Substitutions in a nanobody designed against NPY3

The target is the phototropic-responsive NPH3 family protein NPY3 of Arabidopsis thaliana.

Target sequence: DWWVEDLAELSIDLFKRVVSTIRRKGGVLPEVIGEALEVYAAKRIPGFMIQNDDNDDEEDVMEQRSLLETLVSMLPSEKQSVSCGFLIKLLKSSVSFECGEEERKELSRRIGEKLEEANVGDLLIRAPEGGETVYDIDIVETLIDEFVTQTEKRDELDCSDDINDSSKANVAKLIDGYLAEISRIETNLSTTKFITIAEKVSTFPRQSHDGVYRAIDMFLKQHPGITKSEKKSSSKLMDCRKLSPEACAHAVQNERLPLRVVVQILFFEQVR

Starting nanobody, numbered sequentially along the chain: AVQLQASGGGFVQPGGSLRLSCAASGFTFSNYDMGWFRQAPGKEREFVSAISGSGYSTYYADSVKGRFTISRDNSKNTVYLQMNSLRAEDTATYYCAAPWGYESDEYDYWGQGTQVTVSS

Predicted complex (target, then binder):
Amino acid sequence: DWWVEDLAELSIDLFKRVVSTIRRKGGVLPEVIGEALEVYAAKRIPGFMIQNDDNDDEEDVMEQRSLLETLVSMLPSEKQSVSCGFLIKLLKSSVSFECGEEERKELSRRIGEKLEEANVGDLLIRAPEGGETVYDIDIVETLIDEFVTQTEKRDELDCSDDINDSSKANVAKLIDGYLAEISRIETNLSTTKFITIAEKVSTFPRQSHDGVYRAIDMFLKQHPGITKSEKKSSSKLMDCRKLSPEACAHAVQNERLPLRVVVQILFFEQVR
Amino acid sequence: AVQLQASGGGFVQPGGSLRLSCAASGFTFSNYDMGWFRQAPGKEREFVSAISGSGYSTYYADSVKGRFTISRDNSKNTVYLQMNSLRAEDTATYYCAAPWGYESDEYDYWGQGTQVTVSS
């Protein structure tokens, strides 16, 4: 809407007053309020569209933190009012500007409601300085936990199973891709962490386990120091019967896999 | 079946630009790394560029760094190669490829090539 661009010129205090007044009067959809917040954030928060080092001035960080916390407080509660991509950008900014835990918790809850809409790149959120990893893996666990918790509540309330299955399938695909990417990047990723994340979505529907296999293979390649027991544990995440013929052809030549797994794949290929 | 179809090649003068596209089908595109390779007549196929499934990680051969940019659009199942500041030695057939695994050195699926000719 035309007034959205004009509001982005206002100070945060005036912006908040105007938006609050518009909401009280009604007649404006929550999606329009969400758009106004997104346009404002894009214009007034340096680096909002790109997570980078432009924001490392300490004085700018404190001012941007306050602005960001105000914007989060203004988010409409309606699920459809804001996109998952916008929420993830807010979460990324909240890490960069060291926003309070309550704001991060609310963002995580909202992102969990819409996690199936995310891409792997959205989940690559830089860890706080001084951490052992480049990317914050714990925050992604929280997002997955929020999604799982909410889908379990919907299952208990006998909501539509078709919608939940589609969302679960998309999240499984997302997390398989995420595990592959983080395994390639993070030399310090423990076997326990890899398995813990994978197990959160292990029962979700998948057309095949090719994505799980690719994640396991990347993990094995990038972590050659893991024990034989750890290789066995990670390999159990996939069901060899659910591998495509293409994945089977790759896996039987894969020296990184435990011999028992290769034998199982060869057996299933023979009985096909 | 996995299908990769490269397009966008052509004739261009030195210093010019071309944008190659590779359309993919038959697999979950966003989970696959994609790569570009090229082969000039009488030479071995060589690596040009690669991009991770998410699009977050990119890789370039030293000979093309700074001139070529790889990108992807997962909503369109397409990977791109923007080639700027083209030189005569860039003349080759360009192939897109996908590894089965996450690694760029194990490419199992190959597209039909598209010819790029750089000549004055």

All structures are predictions, and each outcome is computed from the modelled interface rather than measured.

1. The first trial makes two substitutions in the binder's CDR3, W100F and Y102W, and predicted affinity rises. Both positions stay aromatic, but the larger ring now sits at 102. Neither design can be placed reliably on the target, so contacts cannot explain the gain. The variant becomes the reference, the design on which the next trial is built and against which it is judged.

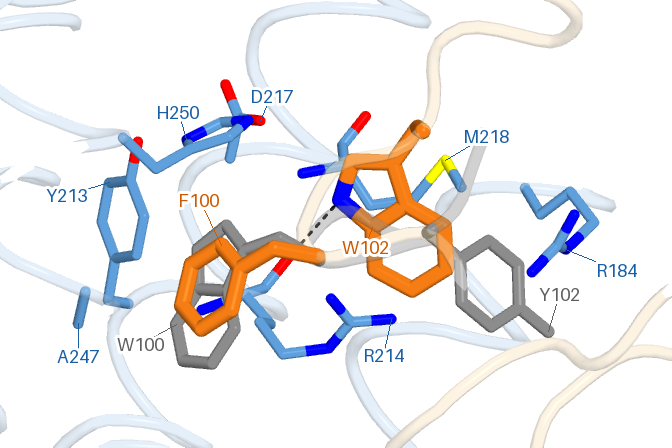
W100F and Y102W are shown with old side chains in gray, new ones in orange and target residues, including Y213, R214, M218 and H250, in blue. Throughout, dashed lines are the polar contacts of just the one model drawn; only those that persist from model to model count as bonds in the text.

2. Y32D in CDR1, Y59D in CDR2, and G101S and W102Y in CDR3 together give a predicted loss. Two aromatic rings give way to acids, a flexible glycine is removed and the ring at 102 shrinks. The binding mode remains uncertain, so the cause is unresolved. The reference is kept.

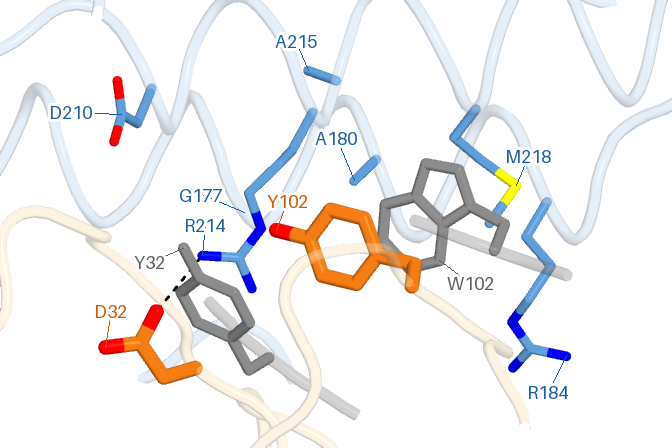
W102Y and Y32D appear with target residues including A180, R184, D210 and R214.

3. With S30D in CDR1 and P99Q, S104P and D105S in CDR3, predicted affinity rises sharply. The binder now adopts a well-defined pose, in which its D30 lies against target K173 and forms a salt bridge with it. Binder Q99 and P104 only graze target R214 and K221, respectively, and S105 has no lasting partner. The new charge pair plausibly helps, but relocating a proline may also reshape CDR3, and the effects cannot be separated. All four substitutions are carried forward.

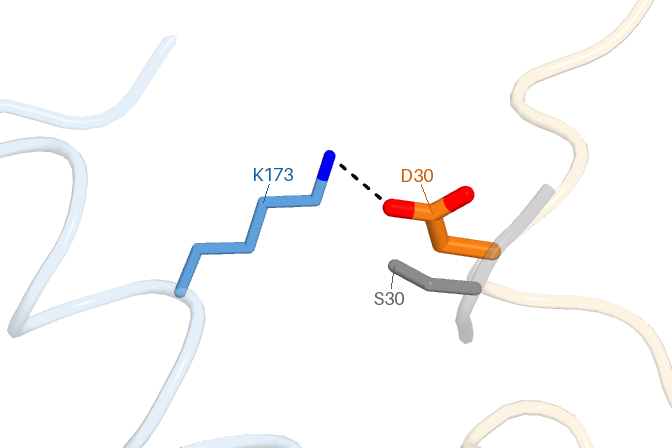
S30D is shown beside target K173.

4. Combining D33W in CDR1, S57R in CDR2 and F100R in CDR3 produces a large predicted loss. In the reference, binder D33 forms salt bridges with target R184 and R214, and binder S57 hydrogen-bonds to target E181. Binder F100 nestles among target D210, Y213, R214, A247 and H250, all in helices. The variant has no dependable pose. Removing an acid and adding arginines probably suits this arginine-bearing surface poorly, though no single substitution can be blamed. None is retained.

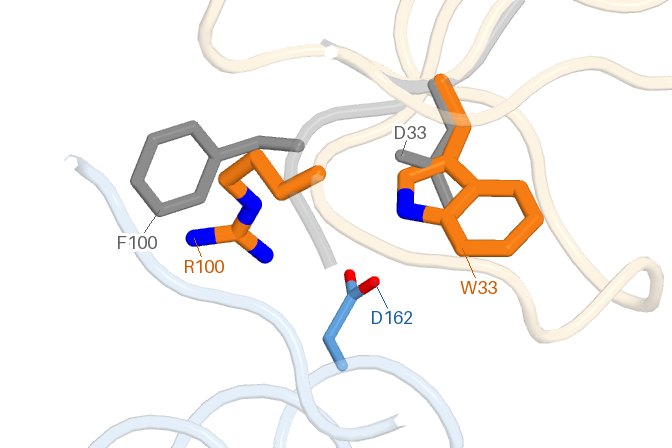
F100R and D33W are drawn with target D162, the old binder superposed on the new pose.

5. This trial introduces T28E and G35N in CDR1, A50S and G53S in CDR2, and D108Q in CDR3, for a predicted gain. Unlike the threonine before it, binder E28 reaches target Q207 and hydrogen-bonds to S208, although it lies near the like charge of target D210. Binder S53 hydrogen-bonds to target R214, which glycine only brushed. The other substituted residues make no persistent contact. Elsewhere, binder N31 meets target D210, while binder W102 and E106 gain hydrogen bonds to the target's R214 backbone and H250, respectively. These additions appear to outweigh the loss of binder D33's bridge to target R184 and binder Y56's contacts with target Y135 and I185. The variant becomes the reference.

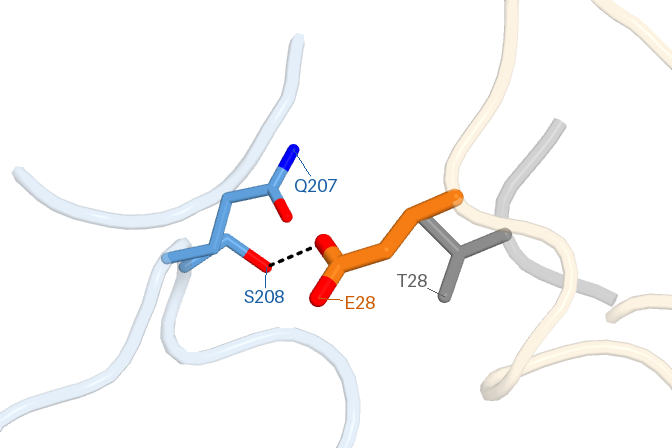
T28E is shown with target Q207 and S208.

6. When CDR3 receives F100W and W102F, predicted affinity falls steeply. Binder W100 keeps its backbone hydrogen bond to target R214 but, despite its larger ring, no longer touches D210 or A247. Binder W102 had rested against target A180, R214, D217 and M218; F102 instead meets R184, M218, K221 and Q222. Lacking a ring NH, it also gives up the hydrogen bond to the target's R214 backbone. Either ring may fit less well, and the reference stands.

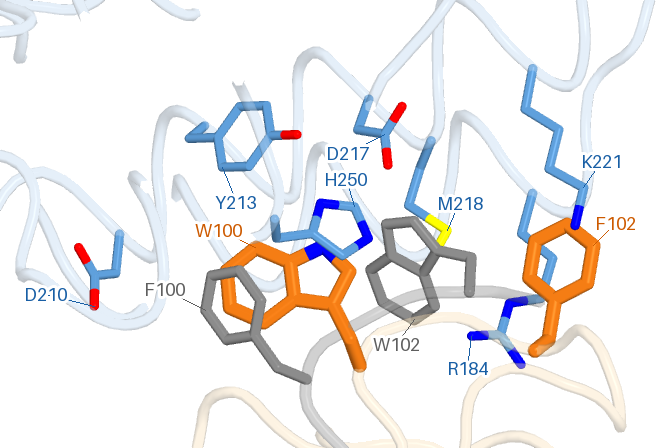
F100W and W102F appear among target R184, D210, Y213, D217, M218, K221 and H250.

7. N35G in CDR1, S53M in CDR2 and W102Y in CDR3 bring a large predicted loss. Binder position 35 has no stable contact in either form. At binder 53, methionine trades serine's hydrogen bond to target R214 for packing against G177 and R214. Binder Y102 still hydrogen-bonds to target R214 but does not reach A180. Meanwhile CDR1 loses contacts with target Q207, S208 and D210, so the bulkier methionine may be displacing that neighbouring loop, although its effect is not isolated. The substitutions are discarded.

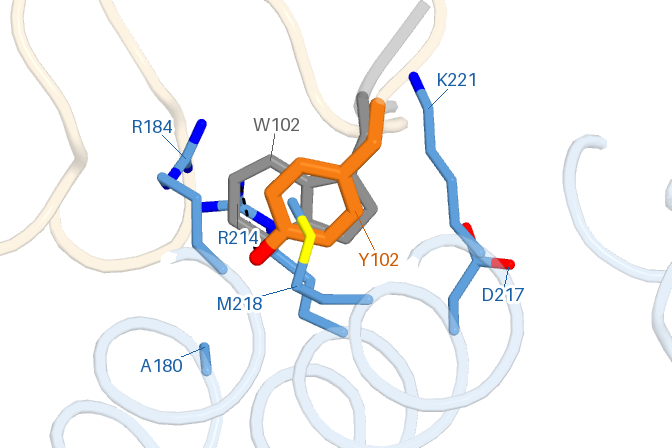
W102Y is drawn with target A180, R184, R214, D217, M218 and K221.

8. E28Q in CDR1 accompanies F100W and W102Y in CDR3, and predicted affinity falls markedly. Binder Q28 removes the like-charge pairing with target D210, but also loses the hydrogen bond to S208. Binder W100 loses contact with target D210 and its backbone hydrogen bond to R214, while binder Y102 lacks tryptophan's contacts with target A180 and D217. The salt bridge from binder E103 to target K221 also disappears. F100W is shared with trial 6, suggesting that phenylalanine fits this site better. The reference is unchanged.

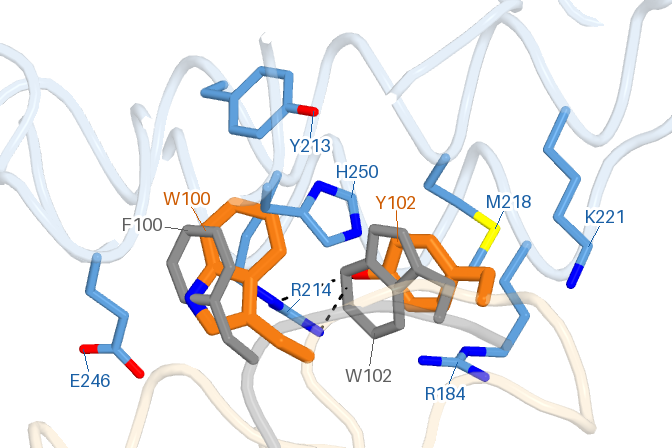
F100W and W102Y are shown with target residues including Y213, R214, M218, K221 and H250.

9. The set of N31E and D33Y in CDR1 with S53V, Y56K and Y59Q in CDR2 yields a large predicted loss. In the reference, binder N31, D33 and S53 all engage target R214, through a backbone hydrogen bond, a salt bridge and a hydrogen bond, respectively. Binder Y56 lies against target G121, L124 and E181, and binder Y59 skims target R184. The variant cannot be positioned with confidence. Dismantling the polar network around target R214 is a plausible cause, though other changes may contribute. The set is dropped.

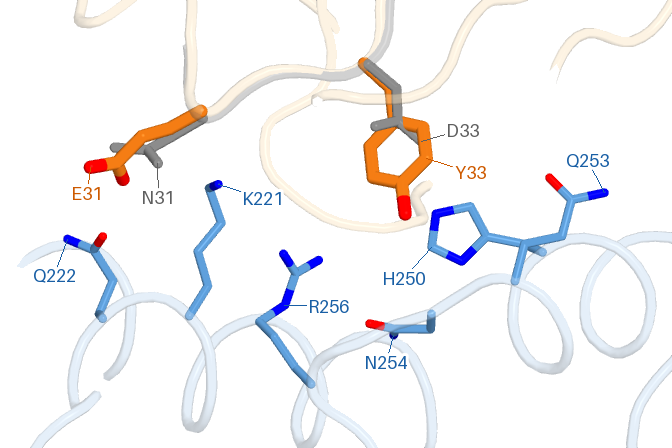
N31E and D33Y appear with target K221, Q222, H250, Q253, N254 and R256, the old binder overlaid on the new pose.

10. With G26R, E28D and N35G in CDR1, Y56W in CDR2 and W102Y in CDR3, predicted affinity rises slightly. The shorter acid at binder 28 leaves the vicinity of target D210 and forms a salt bridge with K173. The broader ring of binder W56 adds target Y135 to the existing packing. Binder Y102 keeps contact with target R214, D217 and M218, along with the hydrogen bond to the R214 backbone. Binder R26 and G35 have no regular partners. Elsewhere, binder D33 regains its bridge to target R184, and the backbone of binder S57 bonds to target E181. Since N35G and W102Y are tolerated here, S53M becomes the likelier cause of the loss in trial 7, unless the other substitutions compensate for them. This variant is the new reference.

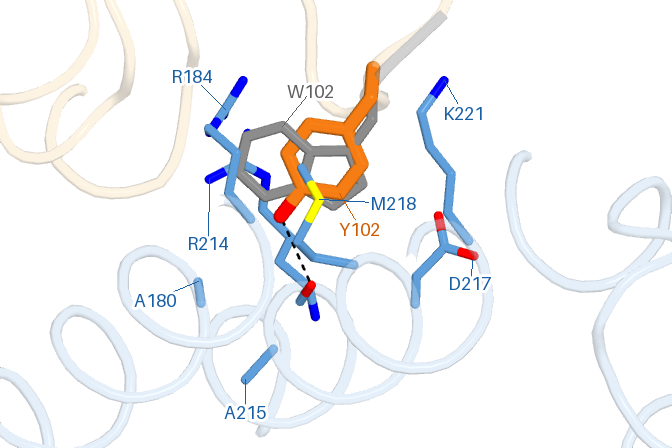
W102Y is shown among target residues including A180, R214, A215, D217 and M218.

11. R26G in CDR1 and Q108H in CDR3 leave predicted affinity essentially unchanged. Neither binder position engages the target consistently before or after, which may explain the tolerance. The reference is retained.

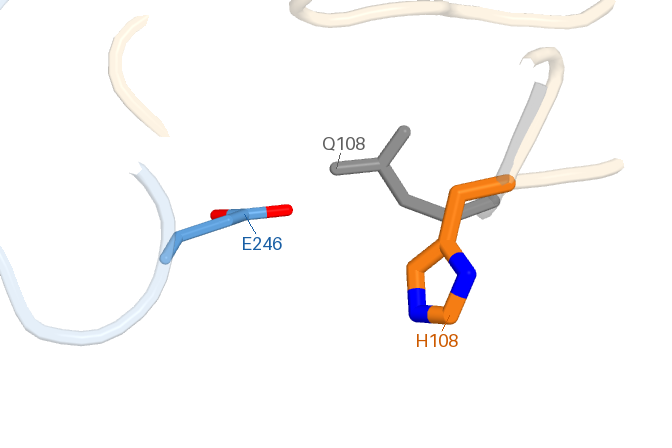
Q108H is drawn with target E246.

12. After R26G in CDR1 and S105G and Y107F in CDR3, predicted affinity stays about level. None of these binder residues holds a contact with the target. Elsewhere, binder S54 and S57 gain packing against target E181 and R184, respectively, while binder D30 and W56 lose theirs against target K173 and Y135. Binder S57 also loses its backbone bond to target E181. These shifts seem to be minor or to cancel, and the reference remains.

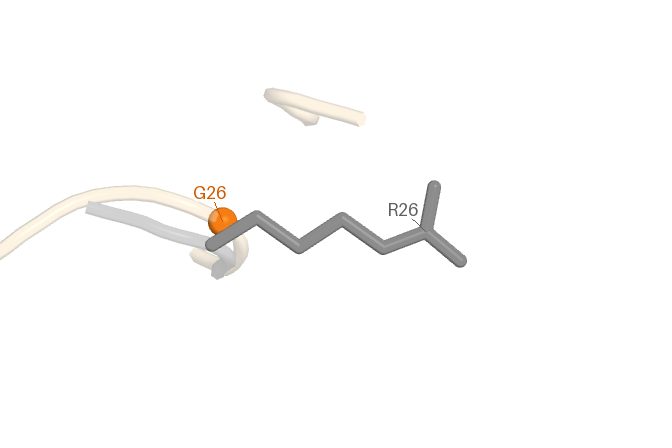
R26G is shown with no target residue near enough to draw.

13. The single CDR1 substitution D33S causes a large predicted loss. The binder's aspartate forms salt bridges with both target R184 and R214, whereas serine offers only a hydrogen bond to R214. CDR2 contacts shift too: binder S57 gains a hydrogen bond to target R184 but loses its backbone bond to E181, binder Y59 loses its bond to R184, and binder W56 leaves target Y135. Here the effect belongs to one position, and it suggests that a neutral hydroxyl cannot replace a negative charge between the arginines. D33 is kept.

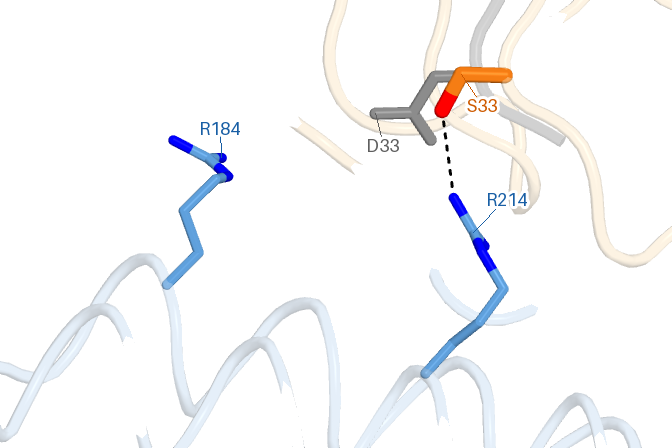
D33S appears with target R184 and R214.

14. With S52Y and S57K in CDR2, predicted affinity falls sharply. Both binder serines had hydrogen-bonded to target E181. Binder Y52 lies against target E181 and R184 without that bond, and K57, though opposite in charge to the glutamate, finds no stable partner. Binder Y59 and Y102 also lose hydrogen bonds to target R184 and the R214 backbone, and binder D33 ends up near the like charge of target E181. The site seems to favor small hydroxyl side chains, although the two effects are not separated. Neither substitution is adopted.

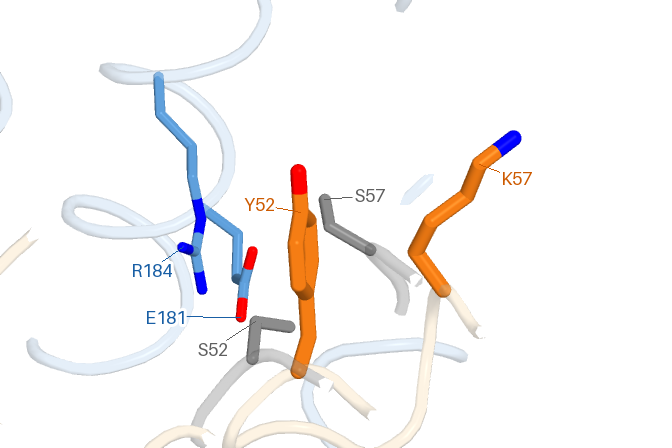
S52Y and S57K are shown with target E181 and R184.

The best design overall is that of trial 10, with a confidently modelled interface and a large predicted gain over the start. It carries G26R, T28D, S30D, A50S, G53S, Y56W, P99Q, W100F, S104P, D105S and D108Q.

Final sequence: AVQLQASGGGFVQPGGSLRLSCAASRFDFDNYDMGWFRQAPGKEREFVSSISSSGWSTYYADSVKGRFTISRDNSKNTVYLQMNSLRAEDTATYYCAAQFGYEPSEYQYWGQGTQVTVSS

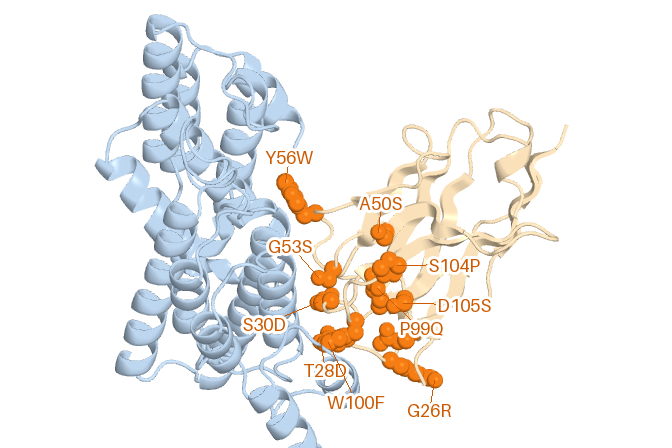
The whole final complex shows the target in pale blue, the binder in pale orange and the side chains that differ from the start as orange spheres.

The predictions favor a binder that meets this target's basic residues with acids. The clearest case is D33, between target R184 and R214; binder D28 and D30 also pair with target K173, and binder E103 with target K221 and R256. Small polar side chains are favored in CDR2, where serines at 52, 54 and 57 hydrogen-bond to target E181 and the serine at 53 to target R214.

Aromatic binder residues supply most of the modelled packing: tyrosine or tryptophan at 56 against target G121 and L124, phenylalanine at 100 among target Y213, R214, A247 and H250, and a hydrogen-bonding ring, tyrosine or tryptophan, at 102 beside target D217 and M218. Binder positions 26, 105, 107 and 108 tolerate the substitutions tried. The predictions argue against removing the charge at 33 and, less certainly because the substitutions come in groups, against bulky or basic replacements for the serines at 52, 53 and 57 and against tryptophan or arginine at 100.